Client: The target is a DUF3575 domain-containing protein from Cytophagia, possibly just one domain of it: MKTYLLFLVFCLTSVFEIRSQNDTSVTTKRNAVYVELLGNAGLYSFNYERQIARQRNNYFNLRLGAAYLWWREARTPVFVVEPIYLKGGKNHFLELSISATFFSSRKIFAPEANPPKEIRASFMPRIGYRYQSPNKSLLFRFGVMPIILTQGRFLPMITRWYIPMLGLSLGKQF

My starting minibinder is: SFHDYEDAKRKLERALNSAPGSDDAGMDLQDALDDALDAVENGESPDVVREKLEIARRAARKAHFPNKPYVLRILEDI

Predicted starting complex, target first:
Amino acid sequence: MKTYLLFLVFCLTSVFEIRSQNDTSVTTKRNAVYVELLGNAGLYSFNYERQIARQRNNYFNLRLGAAYLWWREARTPVFVVEPIYLKGGKNHFLELSISATFFSSRKIFAPEANPPKEIRASFMPRIGYRYQSPNKSLLFRFGVMPIILTQGRFLPMITRWYIPMLGLSLGKQF
Amino acid sequence: SFHDYEDAKRKLERALNSAPGSDDAGMDLQDALDDALDAVENGESPDVVREKLEIARRAARKAHFPNKPYVLRILEDI
């Protein structure tokens, strides 16, 4: 708990200080923090996102997410890296993305009784919808991940073949 | 009058297409150009449009990109 609080405070403080030092006459909300249920981390995640490029009605954002997965015998931190393409107007956007979700798991067929954990990845294309409030900084995401390409299991229901996954996110821009 | 607004619209769209938005200064320019284009498309008063254009010109001068002289020329011709 203390580690999560310190990390969150550090991230928020760093972003806030950068904005304070920059240009106060032209302020654009290009940063976001949000919580996601299900989605790219499987159960939940805490996320930071920043707009990294814009060309007319096309936006390119980068999401970094984190969670600690606690599911039966699977105890692993989970990290999400998601480049996101957005197309839309001021409040409503189509989302297209592909993410990498990093986690640790044990080899299934290792000869040892307690084999070491290895870092593995899952790759998830995503299509979705985003709402961004014009003046209240509210952010909402809903997405579908129809295919999951994974090097291992971090949820019992995710297989090597195919399980559709949904993601629902709510947060704030700044 | 309508011709002048349509000419400004075309020039702003050309600037938007020519200026990259791949860093903070470029994104500020994209935002400023979009605000100016919205003002033109909504038929805002000439004073409002000129103010938005000046903001876009300052953002274009602050940014660094290969097409900068072309974008600056477009914005000054409005």

How does it sit?

Consultant: The structures and outcomes here are all computed predictions, with no experimental check. The binder lies against target strand residues R50 to Q55 and neighbouring R56. Its first helix meets R56, and the following loop makes backbone hydrogen bonds to R54 and Q55. On its second helix, M27 packs against target R30, Q51, I52 and A53, while aspartates pair with R30, R50, R54 and K90.

Client: Binder L16 rests against target R56 and bonds to Q55 through its backbone. Would you expect L16E to destabilise the complex?

Consultant: No, stability likely stays about the same, so L16 stays. Glutamate keeps both contacts and adds a salt bridge to R56, but an exposed charge pair may barely repay the cost of shedding water.

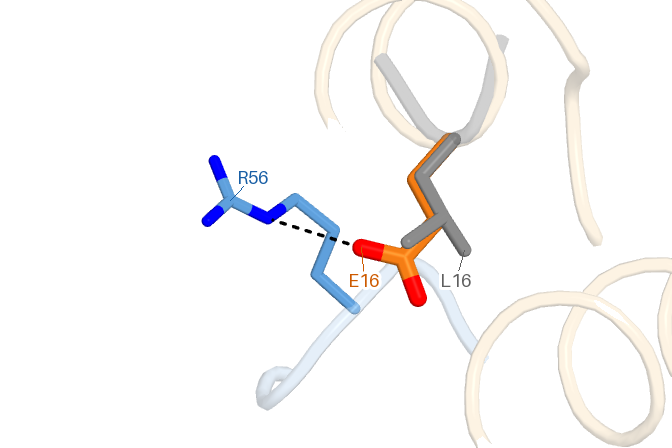
L16E beside target R56, with the old side chain gray, the new one orange and target residues blue. Each close-up shows one of several predicted models, with close polar atoms joined by dashes; the text follows the consensus of the predictions, so the two can differ.

Client: In the binder's loop, S22 grazes target I52 and A53, and D23 grazes I52. Should I prioritize S22I/D23G?

Consultant: Yes, predicted binding rises sharply, making this the best design so far. I22 still only brushes the target, but G23 forms a backbone-to-backbone hydrogen bond with I52. Binder G21 gains a bond to Q55 and D24 a salt bridge to R30, while M27 loses its backbone bond to R30. Glycine's flexibility may let the loop settle against the strand, though this step cannot separate the swaps.

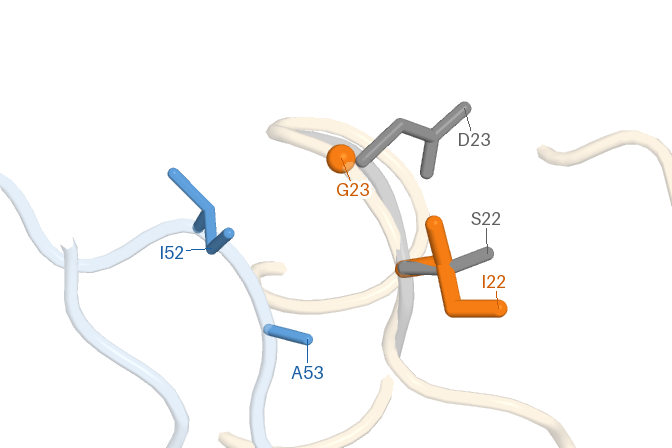
S22I/D23G beside target I52 and A53.

Client: Binder N17 hydrogen-bonds to target R56, and D34 pairs with R54. What happens to affinity with N17D/D34P?

Consultant: Predicted affinity falls steeply, so neither is kept. D17 makes a salt bridge with R56, but P34 has no lasting contact, and binder A19 and G21 lose their bonds to Q55. I suspect the proline, which removes a charge and tends to disrupt helices.

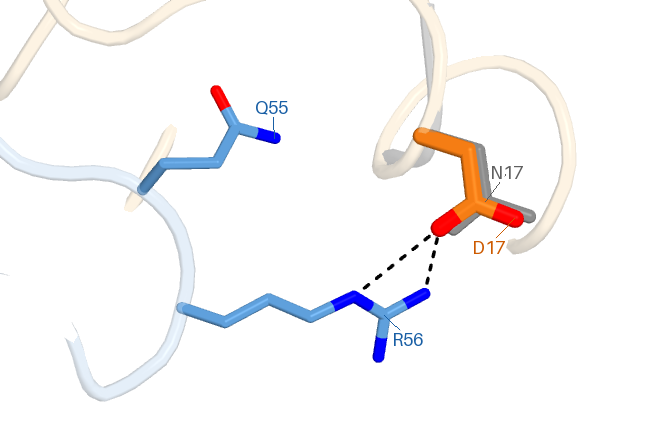
N17D near target Q55 and R56, with the old binder laid onto the new pose.

Client: Back at L16, against target Q55 and R56, does L16M bind more tightly or more loosely than the best design so far?

Consultant: More tightly, by prediction, and it carries forward. M16 keeps the same contacts, and binder D34 gains a salt bridge to K90. The flexible, unbranched methionine may fit better along the arginine.

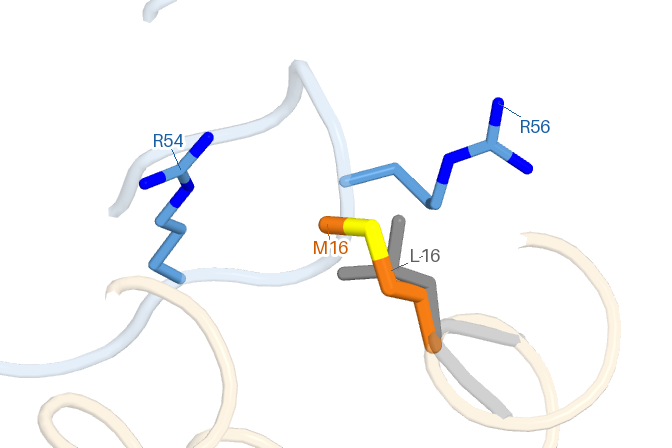
L16M near target R54 and R56, with the old binder laid onto the new pose.

Client: Binder M27 nestles among target R30, Q51, I52 and A53. Would M27F destabilise the complex?

Consultant: Yes, it is likely badly destabilised, so M27 stays. No reliable binding arrangement emerges. A rigid ring probably cannot fit where methionine bends into place.

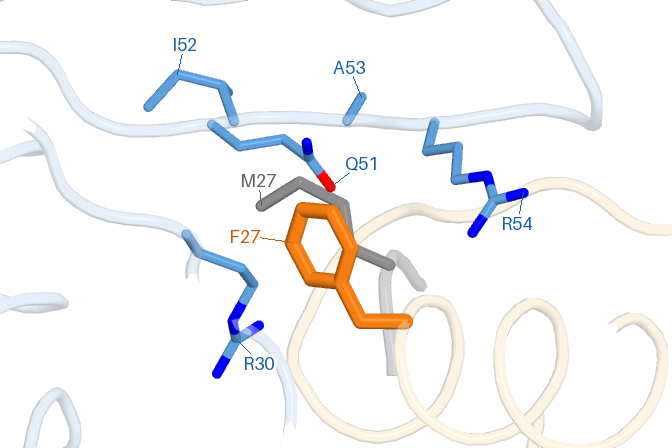
M27F among target R30, Q51, I52, A53 and R54.

Client: Binder G21 bonds to target R54 and Q55 through its backbone, and M27 fills that same niche. Should I prioritize G21Y/M27H?

Consultant: No, predicted binding drops heavily and the pair is dropped. The placement is again too uncertain to read contacts from. Tyrosine could crowd the loop, or histidine could repeat the ring problem.

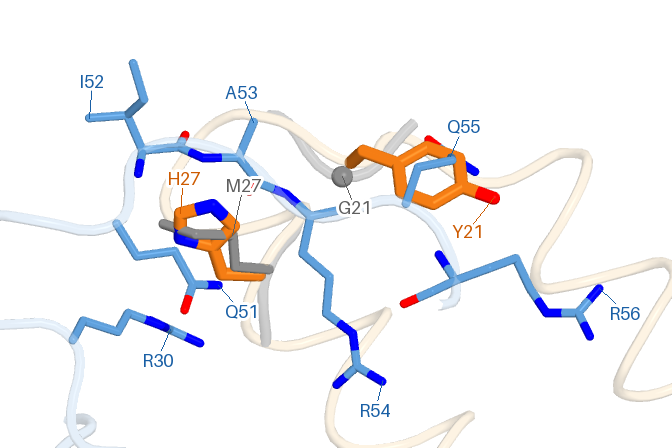
G21Y/M27H near target R30 and Q51 to R56, with the variant laid onto the earlier pose.

Client: Binder G23 shares a backbone bond with target I52. What does G23D do to affinity?

Consultant: Predicted affinity falls, so glycine stays. The I52 bond disappears, along with G21's bond to Q55 and D24's bridge to R30, although binder N17 picks up a bond to Q55. Since I22 is still present, this suggests glycine supplies at least part of the earlier gain.

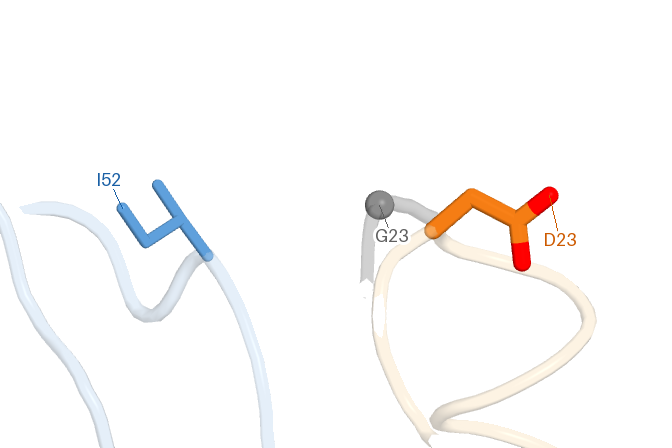
G23D beside target I52.

Client: Binder M16 lies against target R56, its backbone bonded to Q55. Is M16F tighter or looser?

Consultant: Looser in the model, so M16 stays. Phenylalanine keeps both contacts, which leaves the loss unexplained; its stiffer shape may fit less well.

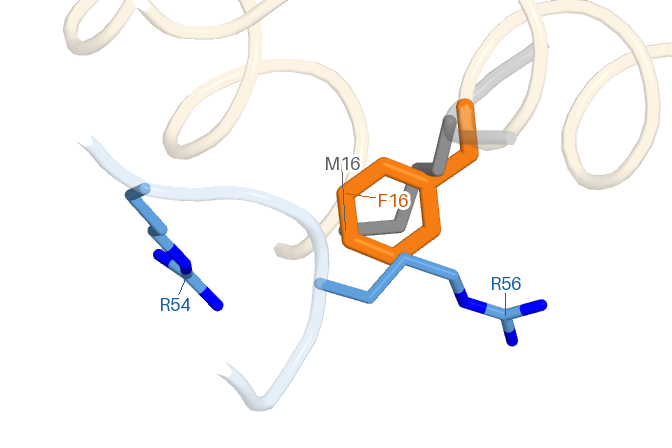
M16F near target R54 and R56.

Client: With M16 on target Q55 and R56, and G23 bonded to I52, would M16A/G23K destabilise the complex?

Consultant: Yes, it is likely destabilised, and neither swap is kept. A16 retains its contacts, but K23 only skims I52. Losing that backbone bond echoes G23D, though the smaller alanine may also contribute.

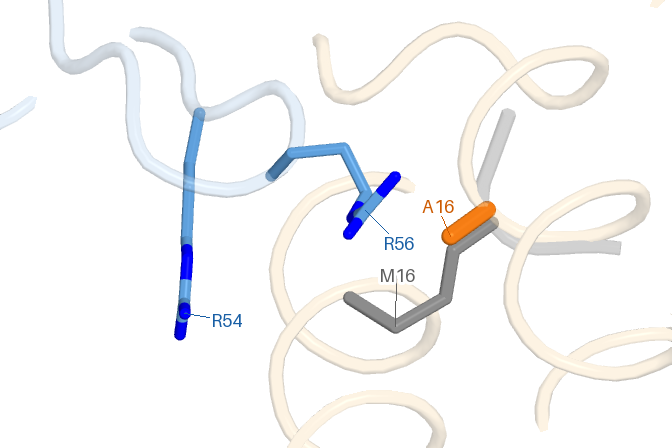
M16A near target R54 and R56.

Client: A19, in the binder's loop, bonds to target Q55 through its backbone. Should I prioritize A19L?

Consultant: No, predicted binding falls drastically, and A19 stays. The binder finds no dependable position, perhaps because a larger side chain disturbs the loop.

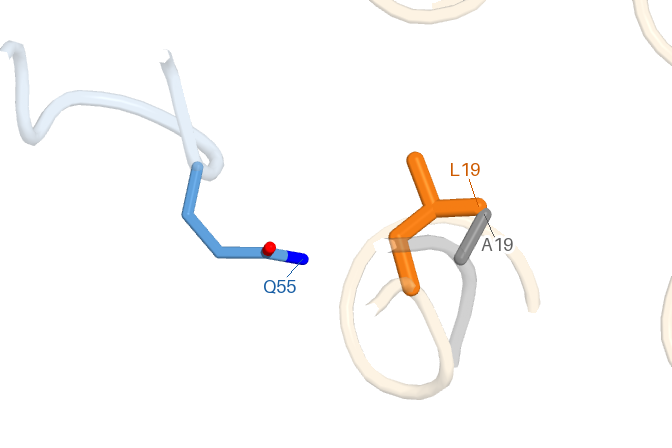
A19L beside target Q55, with the variant laid onto the earlier pose.

Client: And what happens to affinity with A19R, at that same Q55 contact?

Consultant: Predicted affinity falls, though less than with leucine, so alanine stays. R19 hardly reaches Q55, G21 loses its bond there, and binder D34 and D38 lose K90. New contacts from binder E13 to R56, and from N17 and P20 to Q55, apparently fail to compensate. Both results suggest this position needs a small residue.

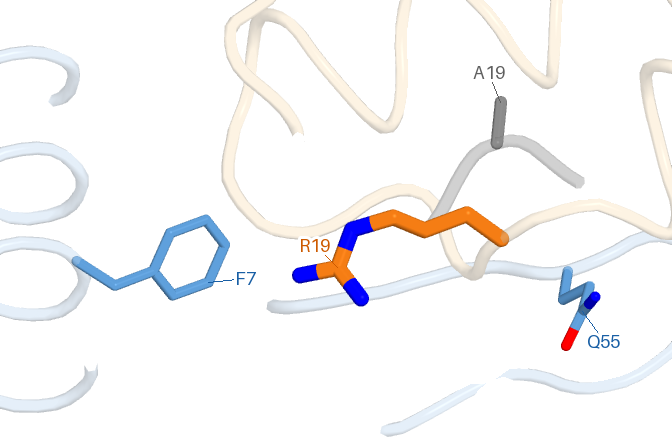
A19R with target F7 and Q55, the old binder laid onto the new pose.

Client: E13, on the binder's first helix, only brushes target R56. Does E13Y bind more tightly or more loosely?

Consultant: More loosely, by prediction, so E13 stays. Tyrosine packs against R56, but binder G21 loses its Q55 bond while N17 gains one. The ring may shift the loop, and it removes a negative charge near the arginine.

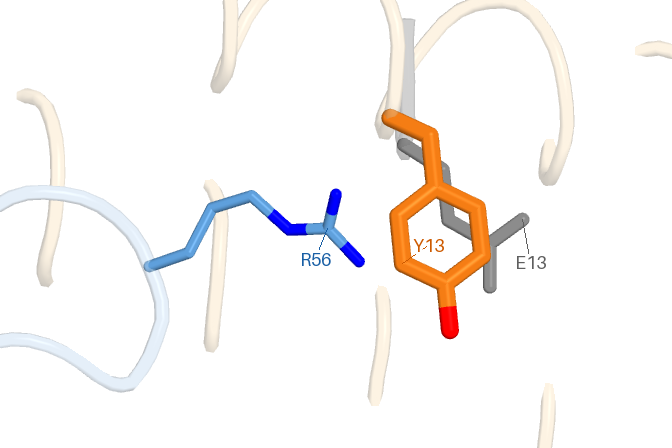
E13Y beside target R56.

Client: Binder Q30 lies against target R54 and Q55 and bonds to R56's backbone. D34 rests on R54 and pairs with both R54 and K90. Would Q30M/D34E destabilise the complex?

Consultant: Yes, likely severely, so both originals stay. M30 lacks glutamine's hydrogen-bonding amide and makes only glancing contact, while the longer E34 keeps just the R54 salt bridge. Either loss could be responsible.

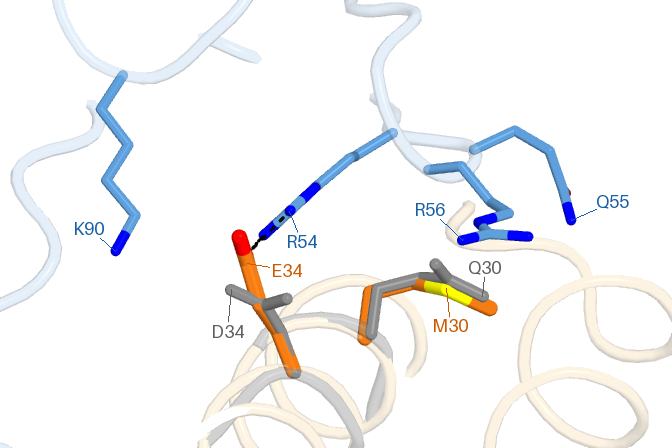
Q30M/D34E near target R54, Q55, R56 and K90, with the old binder laid onto the new pose.

Client: G43, in a binder loop, has no persistent target contact. Should I prioritize G43K?

Consultant: Yes, predicted binding rises, and this becomes the best design so far. K43 makes no lasting contact either, so the interface doesn't explain the gain. An effect on the binder's own fold is possible.

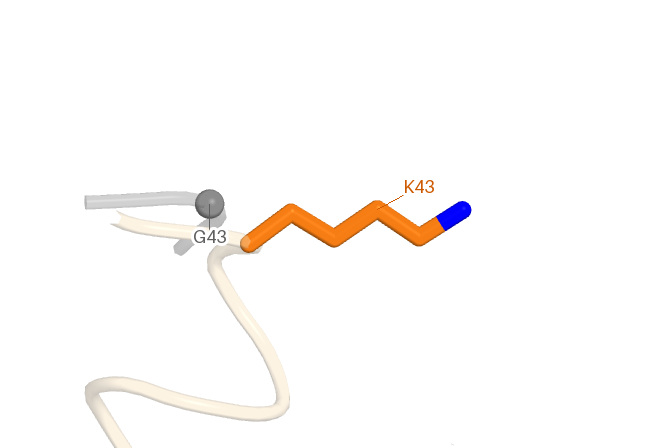
G43K, with no target residue close enough to be drawn.

Client: Binder N17 hydrogen-bonds to target R56. What happens to affinity with N17D alone?

Consultant: Predicted affinity holds about steady, so N17 stays. A salt bridge to R56 replaces the hydrogen bond, seemingly an even trade. That points to D34P as the main problem in the earlier pair, although the background now differs.

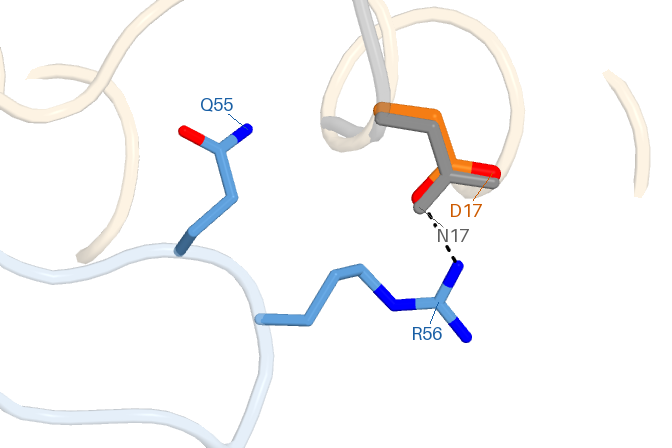
N17D near target Q55 and R56.

Client: Binder M16 contacts target Q55 and R56, and D24 pairs with R30 and R50. Is M16I/D24S tighter or looser?

Consultant: Looser in the model, so neither is kept. I16 holds the same contacts, but S24 loses both salt bridges, and binder N17 loses its bond to R56. The missing charge is a plausible cause, though isoleucine's branching may matter too.

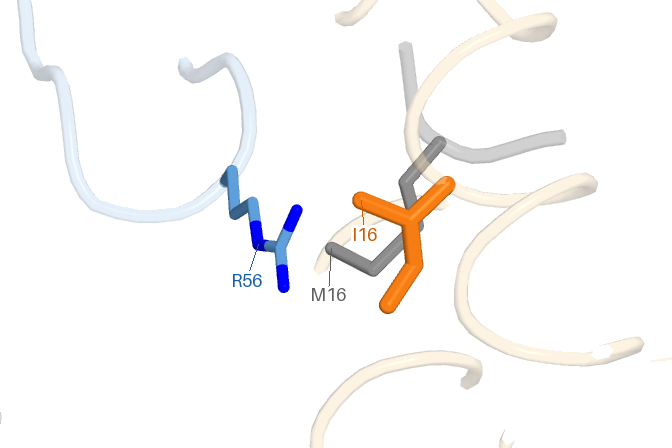
M16I beside target R56.

Client: Which design comes out best overall?

Consultant: The one carrying L16M/S22I/D23G/G43K, predicted to bind far better than the start, with a confidently modelled interface: SFHDYEDAKRKLERAMNSAPGIGDAGMDLQDALDDALDAVENKESPDVVREKLEIARRAARKAHFPNKPYVLRILEDI

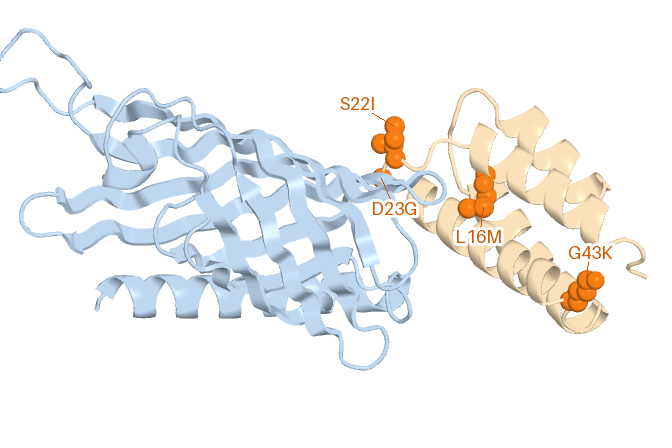
The final complex, with the target pale blue, the binder pale orange and changed side chains as orange spheres.

Client: What does this target want from a binder?

Consultant: The predictions favor a loop whose backbone can bond to target I52, R54 and Q55, with small residues at binder A19 and G23, and probably G21. They favor flexible methionines at binder 27, among target R30 and Q51 to A53, and at 16, against R56. Binder Q30 supplies a hydrogen bond to R56's backbone, while D24, D28, D31, D34 and D38 complement target R30, R50, R54 and K90, though none of those binder residues is tested alone. Lysine at binder 43 is favored for unclear reasons.

Avoid bulk in the binding loop, rings at binder 13, 16 or 27, and probably proline in the second helix. Extra salt bridges to R56 from binder 16 or 17 bring no predicted gain.